Designing a nanobody against a glutathione peroxidase

A lysine stood out on one loop of the target, a glutathione peroxidase from Nitrobacteraceae. The starting nanobody met it in two ways, resting a phenylalanine against it and pairing an aspartate with its charge.

Target sequence: MTETIENPPLPDRLSVDPRSPYYNEAVLQRDVGIRFKGAEKSNVEEYCVSEGWVRVPAGAAKDRHGNPLLIKLSGEVEPYYRD

Starting nanobody: DVQLVESGGGLVQPGGSLRLSCAASGDTSSIDAIGWYRQAPGKQRELVATISDSGDTAYADSVKGRFTISRDNAKNTVYLQMNSLRPEDTAVYYCNAMVFPGGSDDIQYWGQGTLVTVSS

Folding the sequences together gives this model.
């Protein structure tokens, strides 16, 4: 017997990086999807709706500390919860 | 499909400069980002620099301050200005285009590569 809990409101900006001030574990524990330029985009590390961008890994590249190198792509961003 | 043609490689002495070009053709309006990767003998291909369709750039730490990526949208061409070259920059340099089509995995296109040799 399980009550369905409504998802919290998606933030304007969200990062999967725990070192980011935009990290939000409660939201990230949900199944969050991103539509970018009207189509679903996988592998999004960070988004910002109001500024209109996502950050994604630039292939498999890493910096000298082992962190993925990210590139910012500008466009319309729509985060959503998957079913 | 997208076709990429690199040019500008060659032999240069340490401290020298080269400018690489990557001309894109085909379905270029779908490209979200173009970048440069390099592969030295016996090593994995590594990212050097990228530029998005909005002009946002990213650089590997090993090249920051020495390499500059830029683009000319009218020519569908991306450039890599390589200054203060070192022997460790010796590699085949590959142009890469990233397409994020939605609903599926990301797509990457690669050029044939252009050789850069930095040696005295």
């Amino acid at each position: 017997m399980t009550e369905t809990i409504e998802n919290p409101p998606l933030p304007d900006r969200l990062s999967v990086d725990p070192r980011s001030p935009y990290y939000n574990e409660a939201v990230l524990q949900r199944d969050v999807g991103i539509r970018f330029k009207g189509a679903e985009k996988s592998n999004v590390e960070e988004y910002c709706v109001s500024e209109g961008w996502v950050r994604v890994p630039a292939g498999a590249a890493k910096d000298r500390h082992g962190n993925p190198l990210l590139i910012k792509l500008s466009g319309e961003v729509e985060p959503y919860y998957r079913d | 499909d997208v076709q990429l043609v690199e040019s500008g490689g060659g032999l240069v002495q340490p401290g020298g400069s080269l400018r690489l070009s990557c001309a894109a053709s085909g379905d270029t309006s779908s490209i979200d980002a173009i970048g440069w990767y390099r592969q030295a003998p016996g090593k994995q291909r590594e990212l050097v620099a990228t530029i998005s369709d909005s002009g946002d750039t990213a650089y590997a730490d090993s090249v920051k301050g020495r390499f500059t990526i830029s683009r000319d949208n009218a020519k569908n061409t991306v450039y890599l200005q390589m200054n203060s070259l070192r022997p460790e920059d010796t590699a085949v340099y590959y142009c890469n285009a990233m397409v994020f089509p939605g609903g599926s995995d990301d797509i990457q296109y690669w050029g044939q590569g252009t050789l850069v040799t930095v040696s005295s």

That lysine was target K41, and its partners were binder F100 and D106 in CDR3. The binder's CDR2 lay against the target strand from I71 to S74, while D32 in CDR1 paired with target K37. Numbering runs sequentially along each chain and follows no antibody scheme. All structures and binding effects here were computed, and would need experiments to confirm them.

The first step changed S to L at position 52 of the binder, where the CDR2 serine only grazed target K72 and L73. With this edit, affinity was predicted to fall. The variant could not be placed confidently on the target, so crowding by the larger leucine was only a possible explanation. The starting nanobody remained the working design.

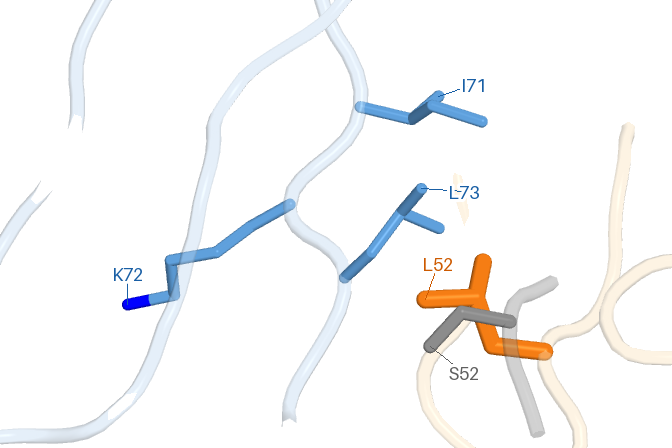
S to L at position 52 near target I71, K72 and L73, with the old side chain gray, the new one orange and target residues blue. These views use one predicted model apiece and draw its polar contacts as dashes; some don't hold up in repeat predictions, and the text doesn't count them.

Step two changed T to M at position 50, where the CDR2 threonine rested against target I71. The verdict was a probably better binder, and it became the working design. Methionine reached target A58 as well as I71, and its longer nonpolar chain plausibly covered that patch better. Binder S54 and D56 also gained hydrogen bonds to the backbone of target K72, although other contacts were lost, including the D56 salt bridge to that lysine.

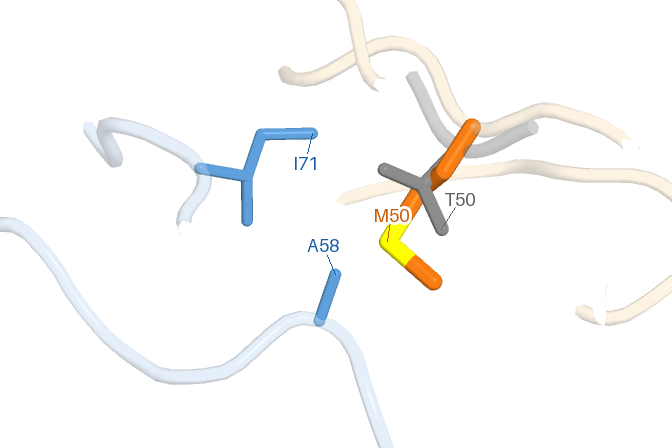
T to M at position 50, with target A58 and I71.

Step three changed D to H at position 53 in CDR2, where aspartate hydrogen bonded to the backbone of target S74. In the prediction, this variant performed on par with the working design, and it was not kept. Histidine found no lasting partner, which suggested that the aspartate's bond had been worth little.

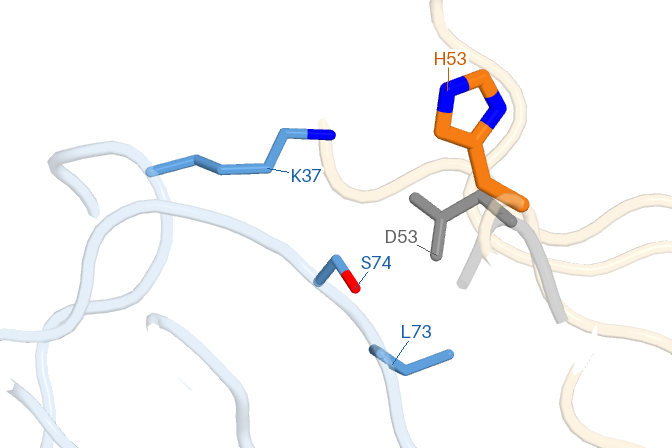
D to H at position 53, with target K37, L73 and S74.

Step four examined S to E at position 52. The serine now lay against target I71 and hydrogen bonded to the backbone of K72. Predicted binding was greatly diminished, and the edit was dropped. No reliable arrangement of the complex emerged, perhaps because a long, charged side chain could not be accommodated so close to the strand.

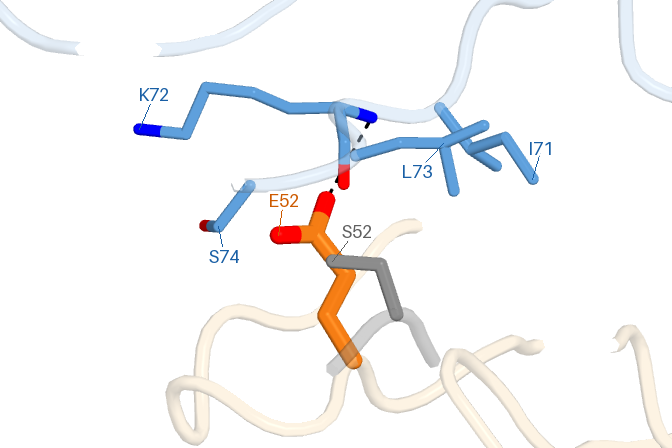
S to E at position 52, with target I71 through S74.

Step five changed M to R at position 98, a CDR3 site with no persistent target contact. According to the structural model, binding increased, and arginine joined the working design. It hydrogen bonded to the backbone of target P57. Arginine is a good donor to carbonyl oxygens, and this benefit apparently outweighed its closeness to the positive charge of target K41.

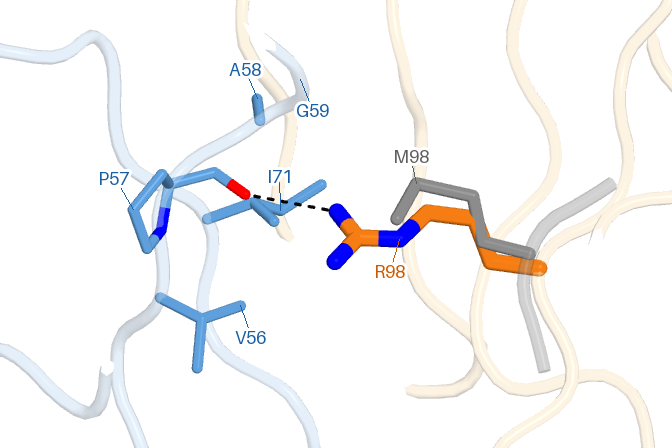
M to R at position 98, with target V56 through G59 and I71.

Step six changed G to V at position 102, where the CDR3 glycine brushed target A39. With valine there, affinity was expected to decrease, so glycine stayed. Valine made no stable contact. Glycine permits backbone turns that branched residues resist, so the loop may have been strained.

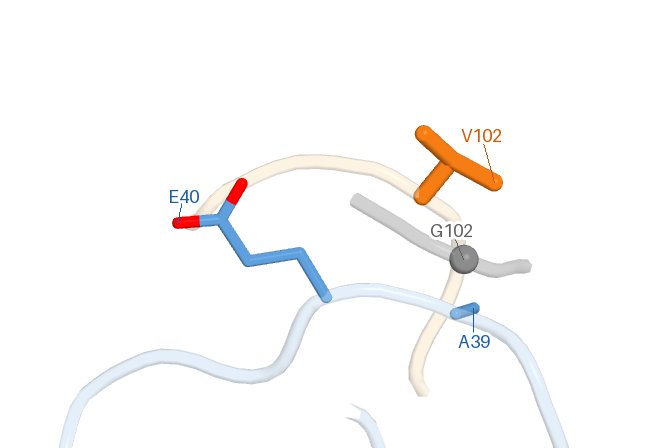
G to V at position 102, with target A39 and E40 and the old binder overlaid on the new pose.

Step seven changed T to R at position 57 in CDR2, where threonine lightly touched target I71. This was computed to be a probably neutral change and was left out. Arginine did not engage the target and may simply have faced solvent.

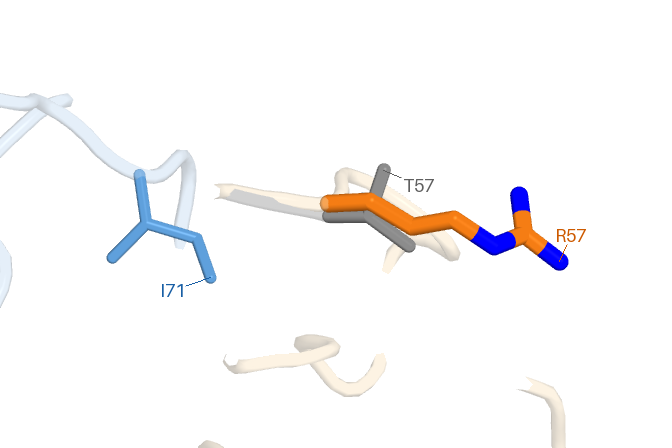
T to R at position 57, with target I71.

Step eight changed G to F at position 102, again replacing the glycine beside target A39. The modelled variant performed worse than the working design and was set aside. The ring did settle against target V56, but fitting it there may have cost the loop more than the contact repaid.

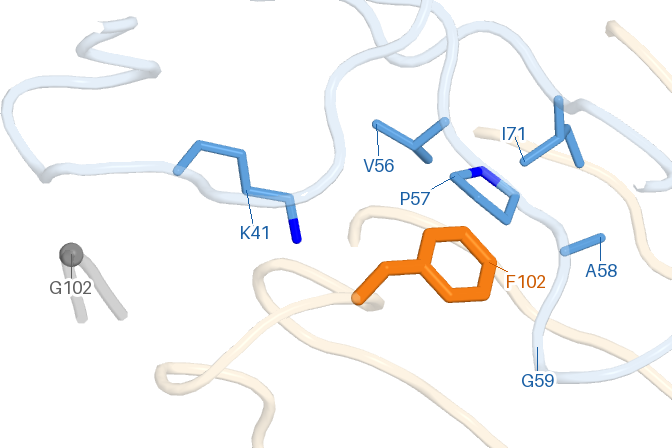
G to F at position 102, with target K41, V56 through G59 and I71, and the old binder overlaid on the new pose.

Step nine examined D to E at position 106, whose aspartate formed a salt bridge with target K41. Computed binding was diminished, and aspartate stayed. Glutamate carried the same charge yet lost the bridge, suggesting that its extra methylene put the carboxylate out of position.

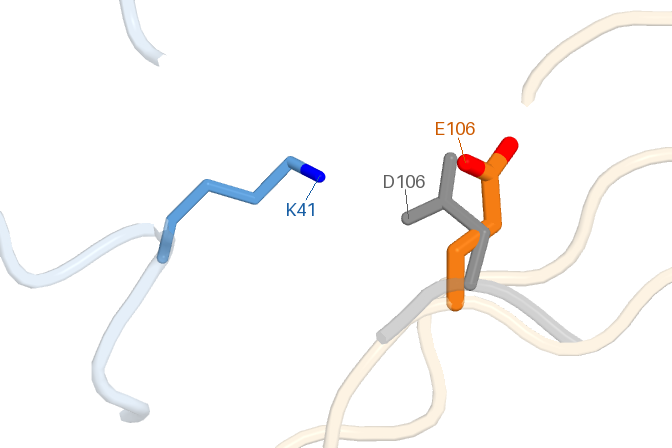
D to E at position 106, with target K41.

Step ten changed S to Q at position 104, where the CDR3 serine skimmed target E40. According to the model, binding was essentially unaffected, and the edit was not retained. Glutamine made the same glancing contact, as might be expected at the rim of an interface.

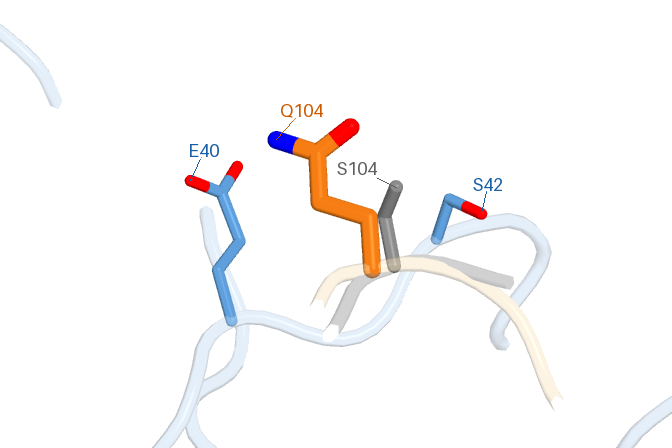
S to Q at position 104, with target E40 and S42.

Step eleven changed R to I at position 98, replacing the arginine that sat near target K41 and bonded to the backbone of P57. Given this edit, affinity was predicted to drop, so arginine remained. Isoleucine had no steady partner. Relief from charge repulsion apparently did not make up for losing the backbone bond.

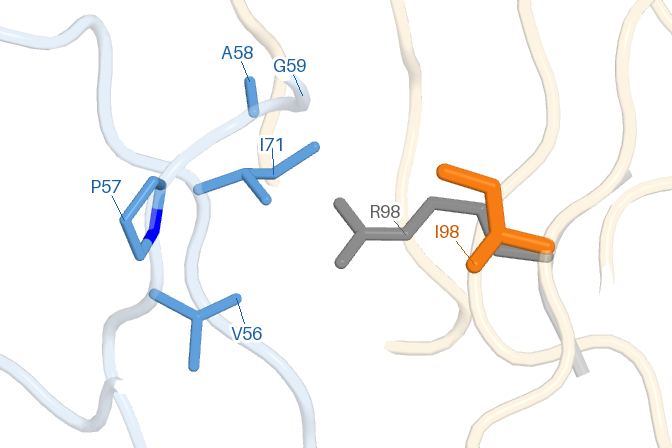
R to I at position 98, with target V56 through G59 and I71.

Step twelve changed F to N at position 100, whose ring now leaned on target F36 and K41. The prediction read as a probably neutral change, and phenylalanine was kept. Asparagine hydrogen bonded to the backbone of target F36, so a polar contact may have compensated for the lost packing.

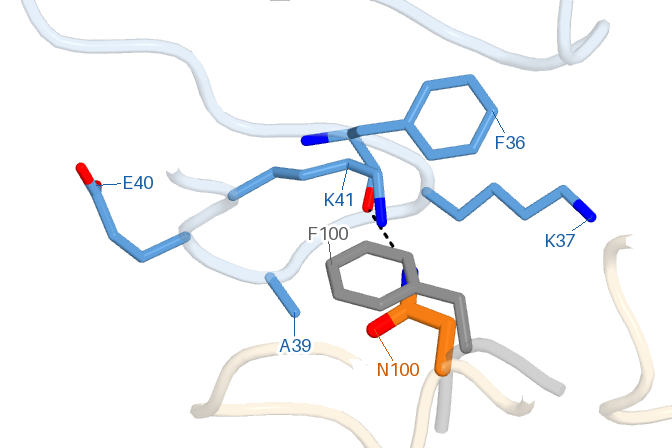
F to N at position 100, with target F36, K37 and A39 through K41.

Step thirteen changed S to Y at position 52, where serine touched target I71 and bonded to the backbone of K72. The variant was predicted to perform far worse than the working design and was discarded. As with leucine and glutamate, no dependable placement was found. Three chemically different replacements pointed to size as the likely shared problem.

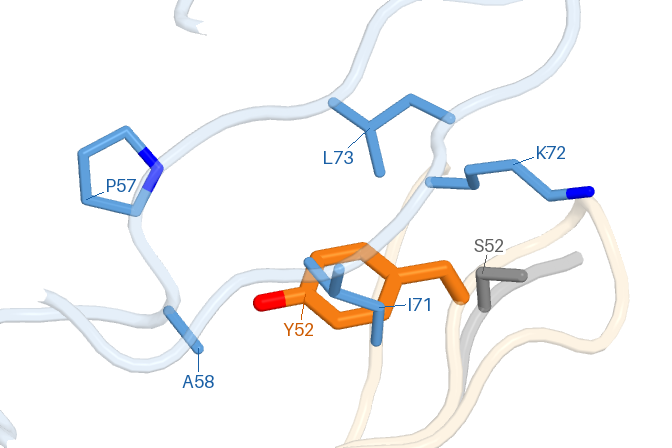
S to Y at position 52, with the variant overlaid on the earlier design's pose beside target P57, A58 and I71 through L73.

Step fourteen examined D to N at position 53, where aspartate by now only grazed target S74. Predicted binding was enhanced, and asparagine entered the working design. It nestled against S74 and hydrogen bonded to its backbone, while binder S54 shifted from target S74 to K72. An amide can donate a hydrogen bond and is easier to bury than a carboxylate, which probably suited this strand.

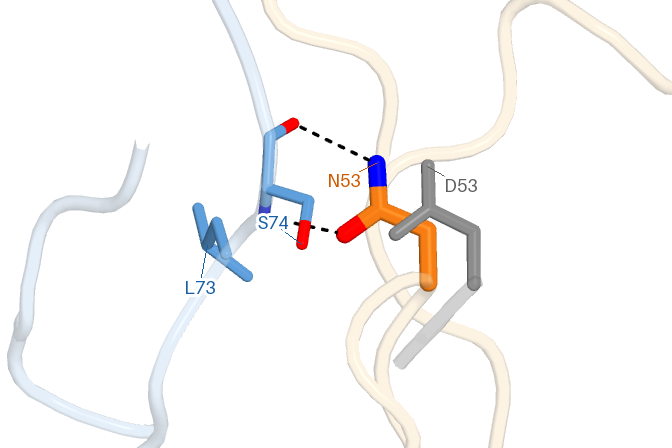
D to N at position 53, with target L73 and S74.

Step fifteen changed S to A at position 52, where serine still contacted target I71 and the backbone of K72. The structural model left binding about where it was, and serine stayed. Alanine kept the I71 contact without the hydrogen bond, so smallness seemed to matter more than the hydroxyl.

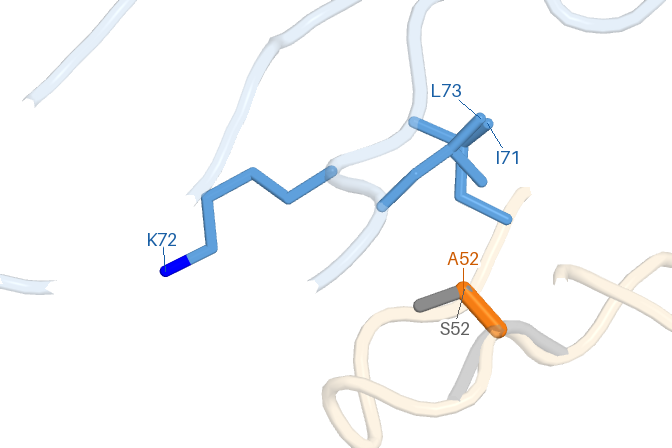
S to A at position 52, with target I71, K72 and L73.

Step sixteen changed N to L at position 53, where asparagine lay against target S74 and bonded to its backbone. With leucine, affinity was expected to fall sharply, and the edit was rejected. Leucine held neither contact, and binder S54 swung from target K72 back to S74. A purely nonpolar side chain probably suited this backbone poorly, whereas polar histidine had matched aspartate even without a stable contact.

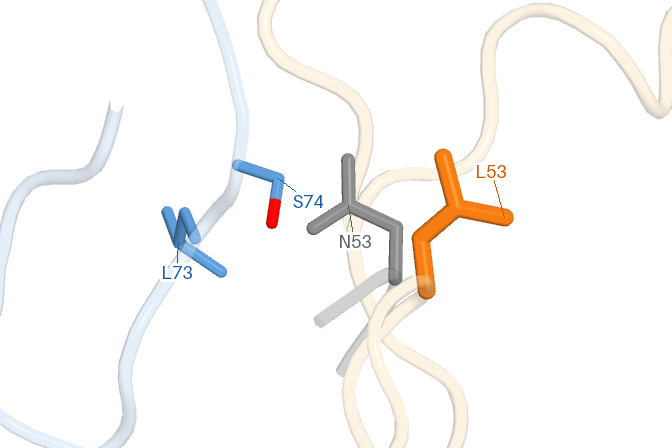
N to L at position 53, with target L73 and S74.

Step seventeen changed G to W at position 102, where glycine just reached target A39. The computed verdict was a much worse binder, and glycine was retained. Tryptophan found no lasting contact, and binder R98 lost its bond to target P57, suggesting that the bulk disturbed other parts of CDR3.

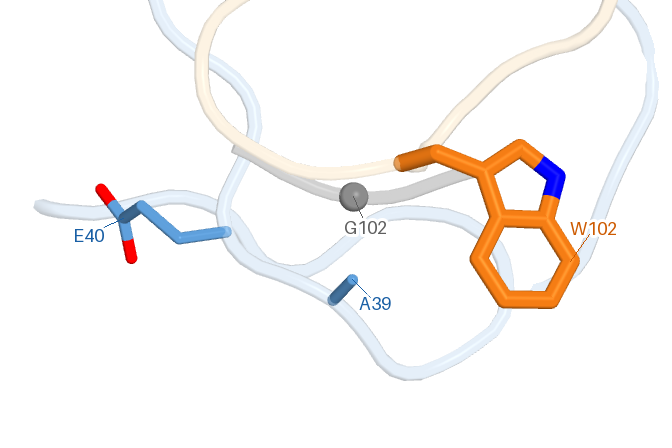
G to W at position 102, with target A39 and E40.

Step eighteen changed P to R at position 101, where the CDR3 proline had no regular contact with the target. In the model, the variant performed better than the working design and replaced it. Arginine made no regular contact either, so the contacts did not explain the gain. Altered loop flexibility or charge was a possibility.

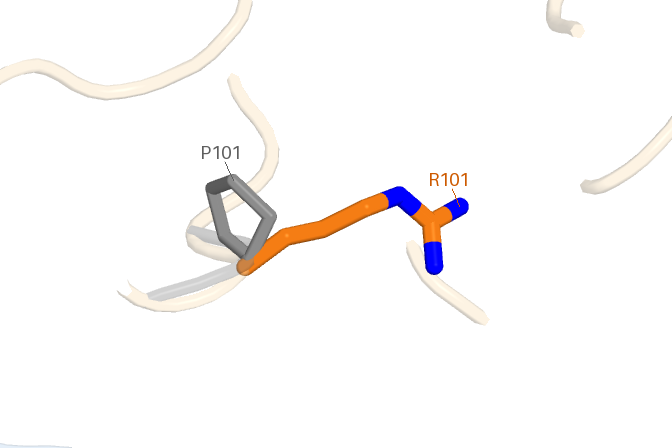
P to R at position 101, with no target residue near enough to draw.

Step nineteen examined D to E at position 32, where aspartate formed a salt bridge with target K37 and touched L73. Modelled binding was diminished, and the edit was not adopted. Glutamate still touched L73 but paired with target K41 instead, and binder L47 lost contact with target A58. As at position 106, the reach of the acid appeared to matter.

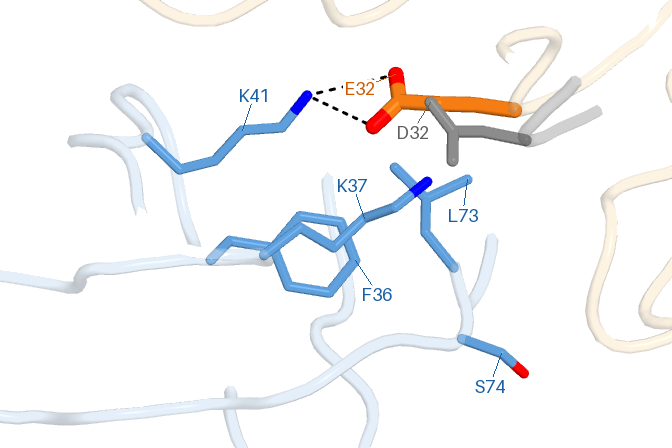
D to E at position 32, with target F36, K37, K41, L73 and S74.

The best design overall combined T to M at position 50, D to N at position 53, M to R at position 98 and P to R at position 101. It was predicted to bind far better than the start, and its interface was modelled with confidence.

Final nanobody: DVQLVESGGGLVQPGGSLRLSCAASGDTSSIDAIGWYRQAPGKQRELVAMISNSGDTAYADSVKGRFTISRDNAKNTVYLQMNSLRPEDTAVYYCNARVFRGGSDDIQYWGQGTLVTVSS

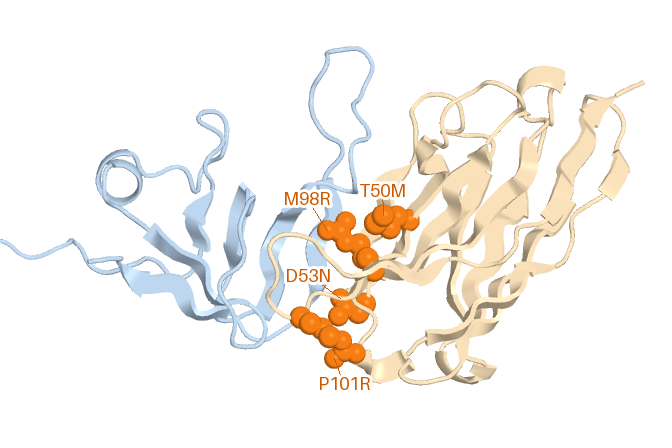
The final complex, with the target pale blue, the binder pale orange and side chains that differ from the start as orange spheres.

Along the target strand from I71 to S74, the predictions favored a closely fitted CDR2. That meant a long nonpolar methionine at binder position 50, a small serine or alanine at 52 and a neutral amide at 53, with binder S54 and D56 bonding to the backbone of target K72. Toward the target's lysines they favored short acids, with binder D32 facing K37 and binder D106 facing K41. In CDR3 they favored arginine at 98 to reach the backbone of target P57, glycine at 102 and, for unclear reasons, arginine at 101. Position 100 accepted either phenylalanine packing or an asparagine hydrogen bond, and the edits at 57 and 104 made little difference. The predictions argued against larger side chains at 52 or 102, leucine at 53, nonpolar residues at 98 and lengthening the aspartate at 32 or 106.